Engineer: The target is leucyl aminopeptidase from Hyphomicrobiales, with this sequence: MAESILPQRQTPKLIVVAAFDRDEEGSLQAVYGPAEQQSEERAIRTAKALAGKHAGAIAWSREANPSIGEYGEPKTLFIGGDVPDME

The starting design is a 69-residue minibinder: SPEERRRLAEEFVEEYEELYRRDPSFAFYIGFLYVLAGRAAEYSEEELRRLLQGLREEIERFRRRRRRQ

In silico complex, binder last:
Amino acid sequence: MAESILPQRQTPKLIVVAAFDRDEEGSLQAVYGPAEQQSEERAIRTAKALAGKHAGAIAWSREANPSIGEYGEPKTLFIGGDVPDME
Amino acid sequence: SPEERRRLAEEFVEEYEELYRRDPSFAFYIGFLYVLAGRAAEYSEEELRRLLQGLREEIERFRRRRRRQ
Repeated sequence: MAESILPQRQTPKLIVVAAFDRDEEGSLQAVYGPAEQQSEERAIRTAKALAGKHAGAIAWSREANPSIGEYGEPKTLFIGGDVPDME
Repeated sequence: SPEERRRLAEEFVEEYEELYRRDPSFAFYIGFLYVLAGRAAEYSEEELRRLLQGLREEIERFRRRRRRQ
């Protein structure tokens, strides 16, 4: 009787893509997102396409645990071209 | 209420948007804030507050590290 809520839902995964171009002074500016993606595979595909059109693009993900307010290590899914230093 | 949760997350976004505009190296953190704000209604107020506060602490640590020397 206590199975109305199935524990199949994984810890939420936050999946994001961004893309950048350089302005006239040579500084990187965000020109896409950061925007959520539906899956890691889609994020990689989107970032690759953006990297072909812009100076750089990056896709990354991270697990979040709302119960304790903690996050997993960030995972870089794809980097292409010129992106800001985010280390 | 869902409205209050959304407003809470949006206040955090507003706090850090100017920082991101001036320094795109904050893209990781701003991206996570945008996702949380868009999903604010999916969390309890306590869960959302924990997630936002944890991210704020990371942003502030990263901000301090960028001021080396």

Analyst: All structures and binding outcomes here come from computed models of the complex, not from measurements.

Engineer: What does L51K, in the binder's third helix, do?

Analyst: Predicted affinity decreases sharply. Binder Leu51 rests against the target's Pro66 and Tyr71 and makes a backbone hydrogen bond to that tyrosine. With lysine, the binder cannot be placed reliably, so there are no new contacts to interpret. A charged side chain probably fits poorly against those two rings.

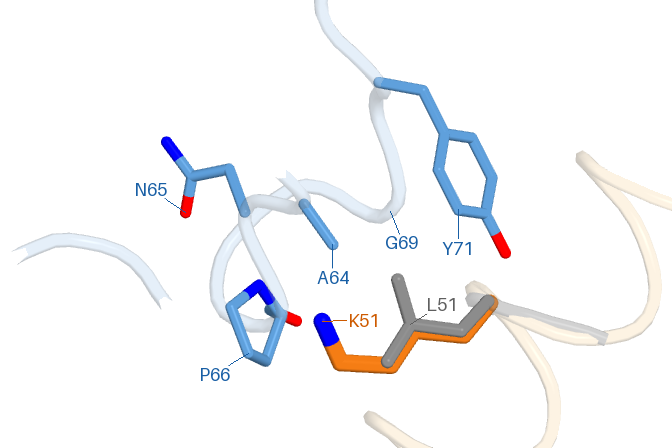
L51K laid onto the earlier design's pose, with the old side chain gray, the new one orange, and target residues including Pro66 and Tyr71 blue. Throughout, dashed lines are the polar contacts of just the one model drawn; the text counts only contacts that most of the models share.

Engineer: And S25R, in the second helix?

Analyst: It scores about level with the starting design. Binder Ser25 only grazes target Pro84, Asp85 and Met86. Arginine settles against Pro84 but forms no salt bridge with Asp85, so its extra reach and charge seem to add little. Serine stays.

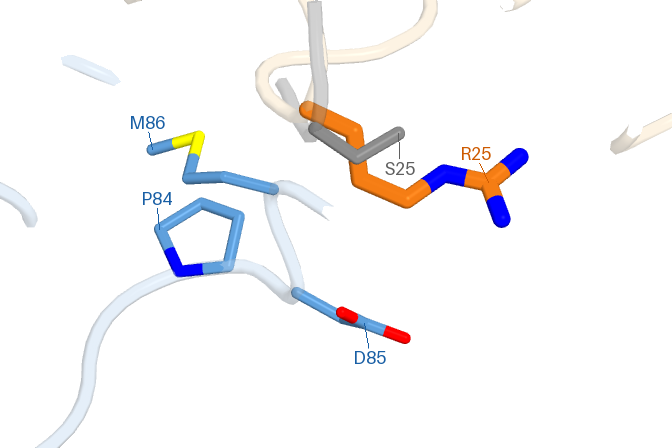
S25R beside target Pro84, Asp85 and Met86.

Engineer: How does L51F compare?

Analyst: Predicted affinity is essentially unchanged. Phenylalanine keeps leucine's contacts with target Pro66 and Tyr71, including the backbone hydrogen bond, and also reaches Ala64, Asn65 and Gly69. Taken with the lysine result, this suggests that the site needs a nonpolar side chain but gains nothing from a larger one. Leucine is retained.

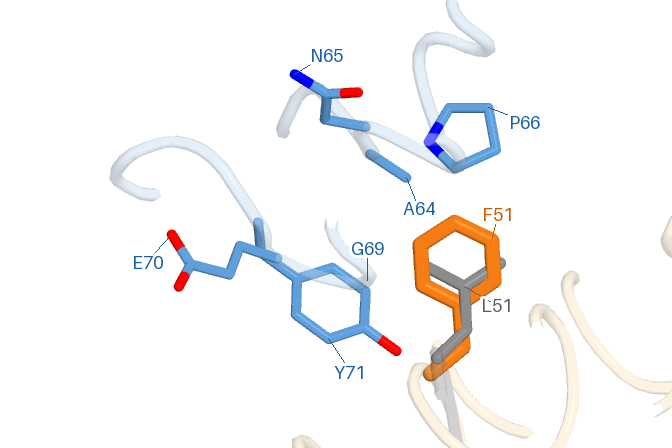
L51F with target Ala64, Asn65, Pro66, Gly69 and Tyr71.

Engineer: What about L19E+L55F?

Analyst: That variant scores below the starting design and is dropped. Binder position 19, in the first helix, has no stable target contact as leucine or glutamate. Position 55, in the third, lies against target Tyr71 as either leucine or phenylalanine. The larger ring might crowd the tyrosine, or the glutamate might unsettle the binder, but the contacts do not resolve the cause.

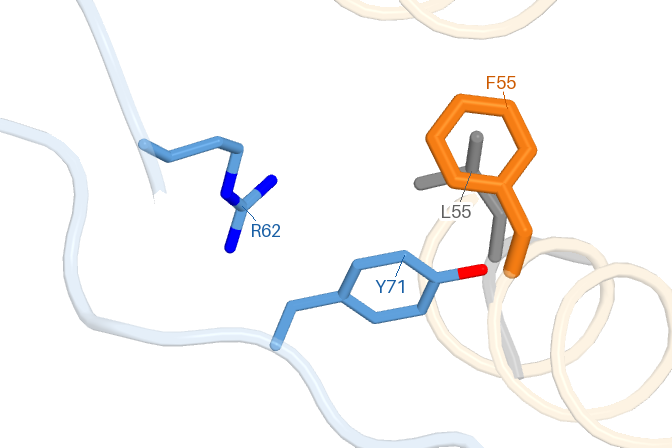
L55F near target Arg62 and Tyr71.

Engineer: What happens with F28A+L51F?

Analyst: Predicted affinity decreases. In the binder's second helix, Phe28 lies against target Trp60 and Met86. Alanine touches Phe20 and Met86 and makes a backbone hydrogen bond to Trp60, but no longer packs against it. Binder Phe51 keeps leucine's partners, while Glu47 loses target Pro66. Since L51F alone is neutral, the cost may come from the smaller side chain at 28 or from the combination. Neither substitution is kept.

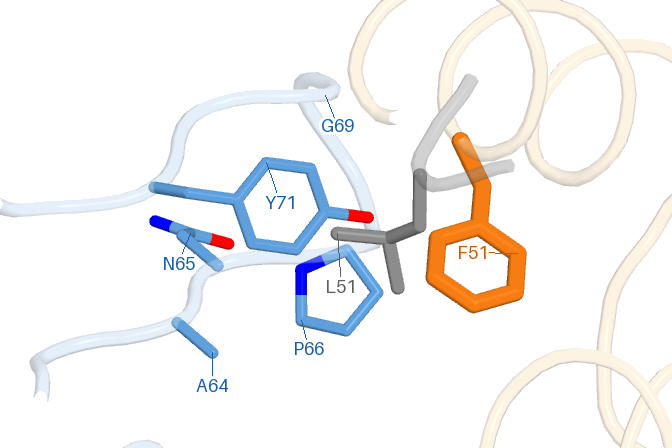
L51F, from F28A+L51F, with target Pro66, Gly69 and Tyr71.

Engineer: How does G31M+V35S fare, with both in the second helix?

Analyst: It scores far below the starting design. Binder Gly31 sits just within reach of target Val16 and Pro34, and binder Val35 leans on target Glu36. The variant has no dependable bound arrangement. Methionine may not fit where glycine lets the helix approach closely, and serine gives up nonpolar surface, but their effects cannot be separated.

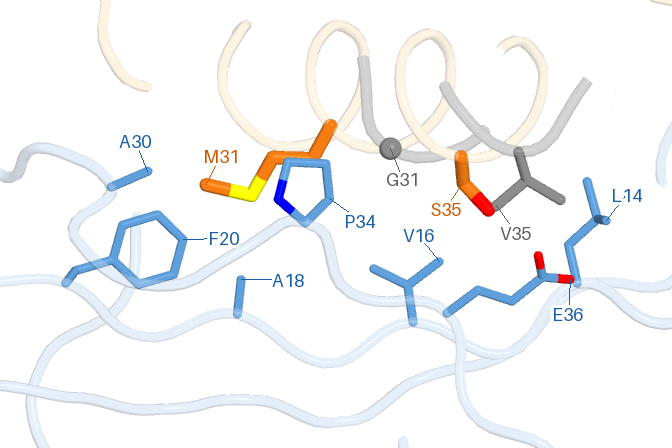
G31M+V35S with target residues including Val16, Pro34 and Glu36.

Engineer: What does F32M do in that same helix?

Analyst: Predicted affinity increases, making this the best design so far. Methionine meets the same target strand residues as phenylalanine: Leu14, Val16, Trp60 and Arg62. Binder Val35 also gains a contact with Leu14. A flexible nonpolar chain may follow this surface more closely than a rigid ring does.

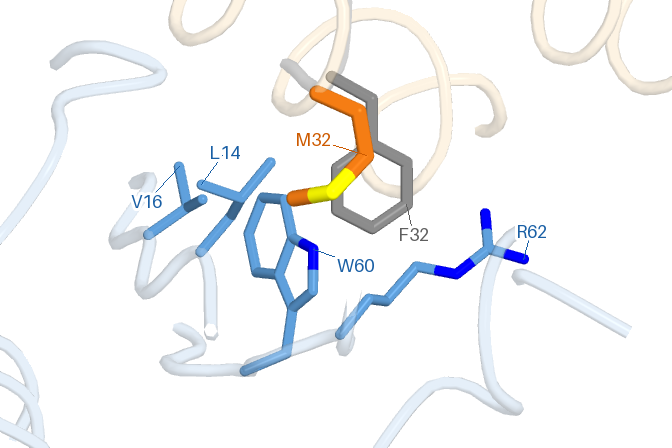
F32M against target Leu14, Val16, Trp60 and Arg62.

Engineer: With F32M carried forward, what about R50I in the third helix?

Analyst: It scores below the best design so far. Binder Arg50 lies along target Ser67 and Ile68 and donates hydrogen bonds to the backbone of Pro66 and Ser67. Isoleucine keeps only the Ile68 contact. Its side chain cannot hydrogen-bond to this loop, which probably explains the loss, and arginine stays.

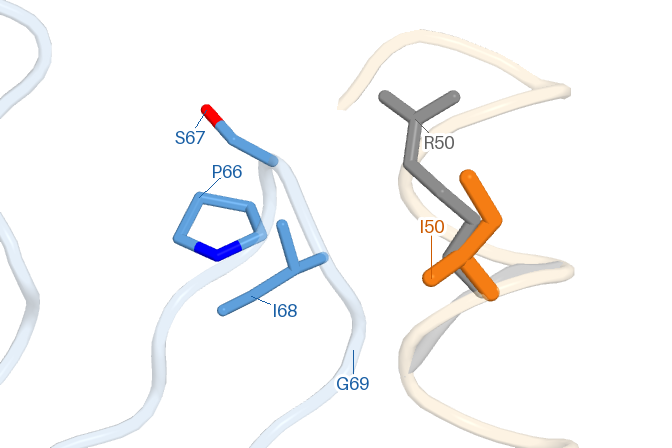
R50I beside target Pro66, Ser67, Ile68 and Gly69.

Engineer: And F28M?

Analyst: Predicted affinity holds about steady. Binder Phe28 now touches target Ile58, Trp60, Pro74 and Met86, and methionine trades Pro74 for Val16. Nearby contacts shift both ways: for example, binder Ser25 gains a hydrogen bond to the backbone of target Asp85, while binder Met32 loses Val16. The gains and losses appear to cancel, and the substitution is not adopted.

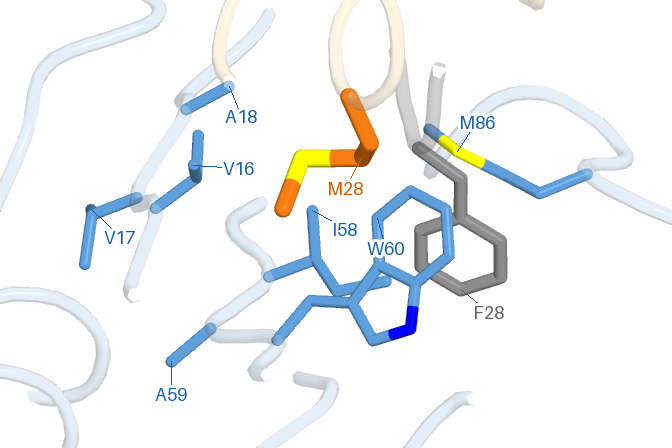
F28M with target Val16, Ile58, Trp60 and Met86.

Engineer: What about its neighbour, A27V?

Analyst: This variant scores above the best design so far and replaces it. Binder Ala27 only brushes target Phe20 and Trp60, whereas valine packs against both and reaches Met86. The modest increase in bulk plausibly fills spare room among these hydrophobic side chains.

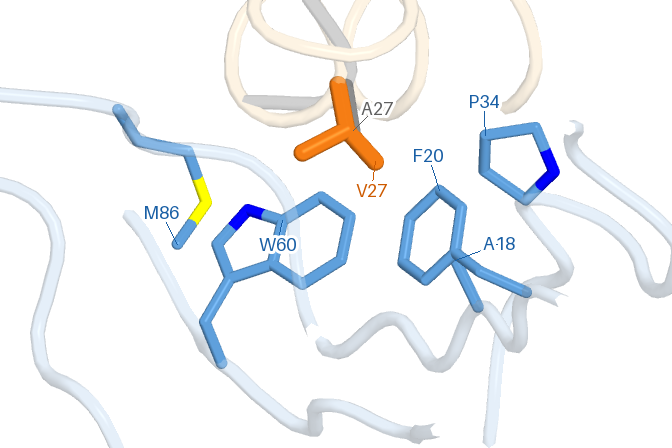
A27V with target Phe20, Trp60 and Met86.

Engineer: Building on A27V+F32M, what does F26A do?

Analyst: Predicted affinity decreases, so phenylalanine stays. Neither residue at binder position 26 makes lasting contact with the target. Yet its neighbours in the second helix, Pro24, Val27 and Phe28, lose target Phe20, Met86 and Pro74, respectively. Phe26 may help position that helix through packing within the binder.

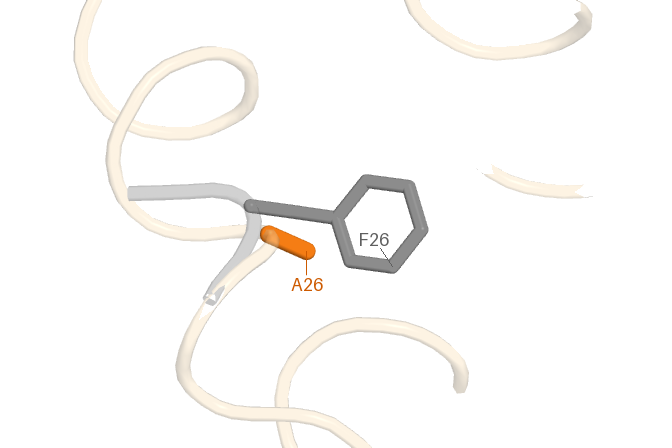
F26A, with no target residue close enough to draw.

Engineer: How about G54D+R66S, in the third helix?

Analyst: There is a large decrease in predicted affinity. Binder Gly54 skims target Gly69 and Tyr71, and aspartate sits directly against the tyrosine. Binder Arg66 has a marginal contact with target Asp85 that serine lacks. Pressing a carboxylate against an aromatic ring could be costly, as could removing a positive charge near Asp85, but neither is tested alone. The pair is dropped, even though binder Ile30 gains target Pro34.

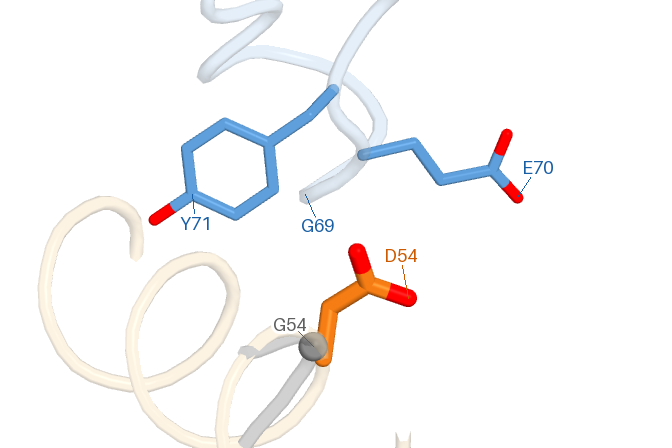
G54D near target Gly69, Glu70 and Tyr71.

Engineer: What does L19T change?

Analyst: It scores about the same as the best design so far and is not kept. Neither leucine nor threonine at binder position 19 steadily engages the target, which may explain the tolerance. Binder Met32 loses its contact with target Trp60 at no evident cost.

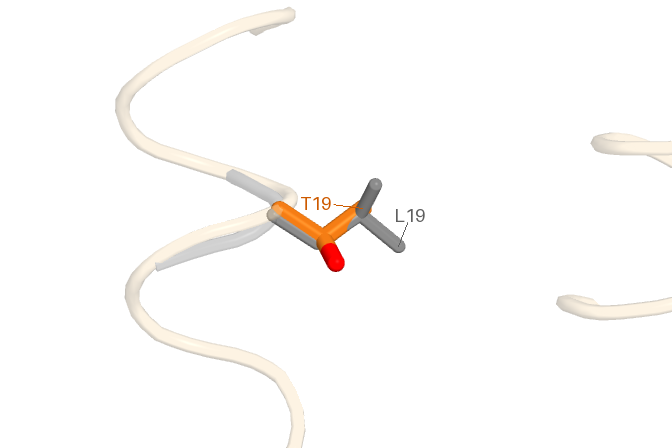
L19T, with no target residue near enough to be shown.

Engineer: And Y20V+V27F?

Analyst: It scores far below the best design so far. Binder Tyr20, in the first helix, covers target Ala30 and Pro34, and valine holds neither. Binder Phe27 spreads across both, along with Ala18, Phe20 and Trp60, but gives up Met86. Its neighbours rearrange too, with binder Pro24 losing target Phe20 and binder Met32 losing Trp60. The missing tyrosine, an oversized residue at 27, or both could be responsible, and neither substitution goes forward.

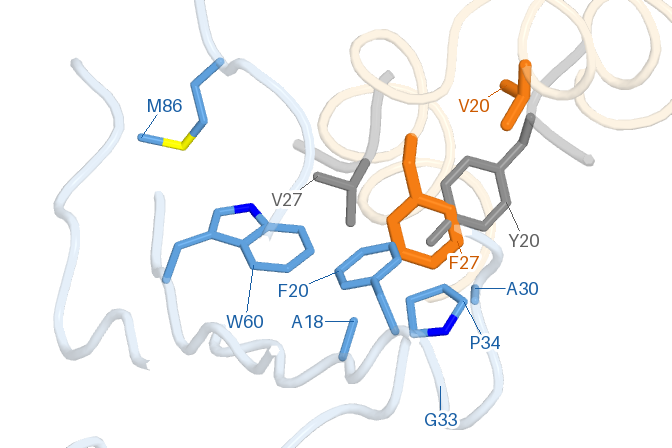
Y20V+V27F with target Ala18, Phe20, Ala30, Pro34 and Trp60.

Engineer: What about Y34F, in the second helix?

Analyst: Predicted affinity decreases, and tyrosine stays. Both rings rest on the target's Pro34, and binder Met32 gains a contact with target Tyr71. The substitution removes only a hydroxyl group, and the contacts do not explain why that matters.

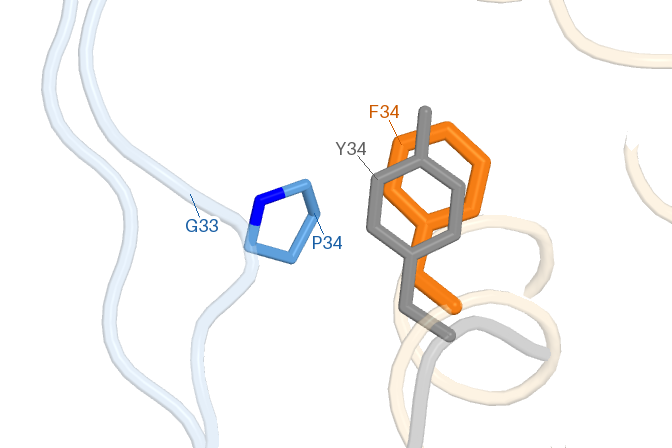
Y34F beside target Gly33 and Pro34.

Engineer: How does F28R+L55A fare?

Analyst: Predicted affinity increases, and both substitutions are kept. Binder Arg28 loses phenylalanine's contact with target Ile58 but retains Trp60, Pro74 and Met86, adding a hydrogen bond to the Met86 backbone. Binder Ala55 still touches target Tyr71, as leucine does. Elsewhere, binder Tyr29 gains target Arg62, binder Met32 exchanges Leu14 for Tyr71, and binder Phe62 loses Met86. Arginine may combine packing along its stem with a polar anchor at its tip, while alanine may leave Tyr71 more room. Neither can be credited alone.

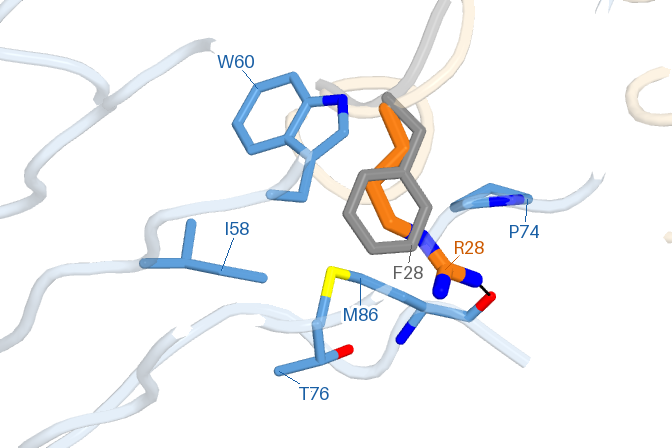
F28R with target Ile58, Trp60, Pro74, Thr76 and Met86.

Engineer: Which design is best overall?

Analyst: The one carrying A27V+F28R+F32M+L55A, which scores far above the start and has a confidently predicted interface. Its sequence is: SPEERRRLAEEFVEEYEELYRRDPSFVRYIGMLYVLAGRAAEYSEEELRRLLQGAREEIERFRRRRRRQ

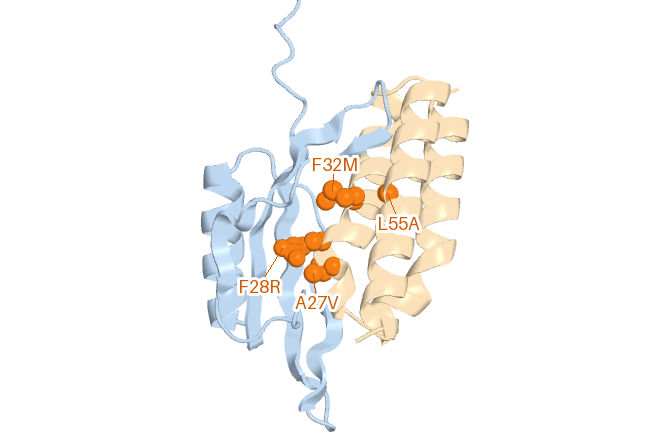
The whole final complex, with the target pale blue, the binder pale orange, and side chains that differ from the start as orange spheres.

Engineer: So what does this target want from a binder?

Analyst: The predictions favor a second helix that fits closely over the target's strands around Phe20 and Trp60. That means valine over alanine at binder position 27, and flexible methionine over phenylalanine at 32. Position 28 seems to want enough length to pack against target Trp60 and Met86. Phenylalanine and methionine do about equally well there, and arginine scores higher when paired with Ala55.

Along the target's Pro66 to Tyr71 stretch, they favor a hydrogen-bond donor such as arginine at binder position 50 and a nonpolar residue such as leucine at 51. The final model also retains binder Tyr20 and Tyr34 against target Pro34, and salt bridges from binder Arg39 to target Glu36 and from binder Glu58 to target Arg62, though no variant tests those bridges.

The predictions argue against lysine at binder position 51, isoleucine at 50, removing the Tyr34 hydroxyl, and trimming Phe26, even though it lies outside the interface. They also disfavor G31M+V35S, G54D+R66S and Y20V+V27F. Those pairs leave the individual causes open, but suggest caution about adding much bulk where a small binder residue already lies close to the target.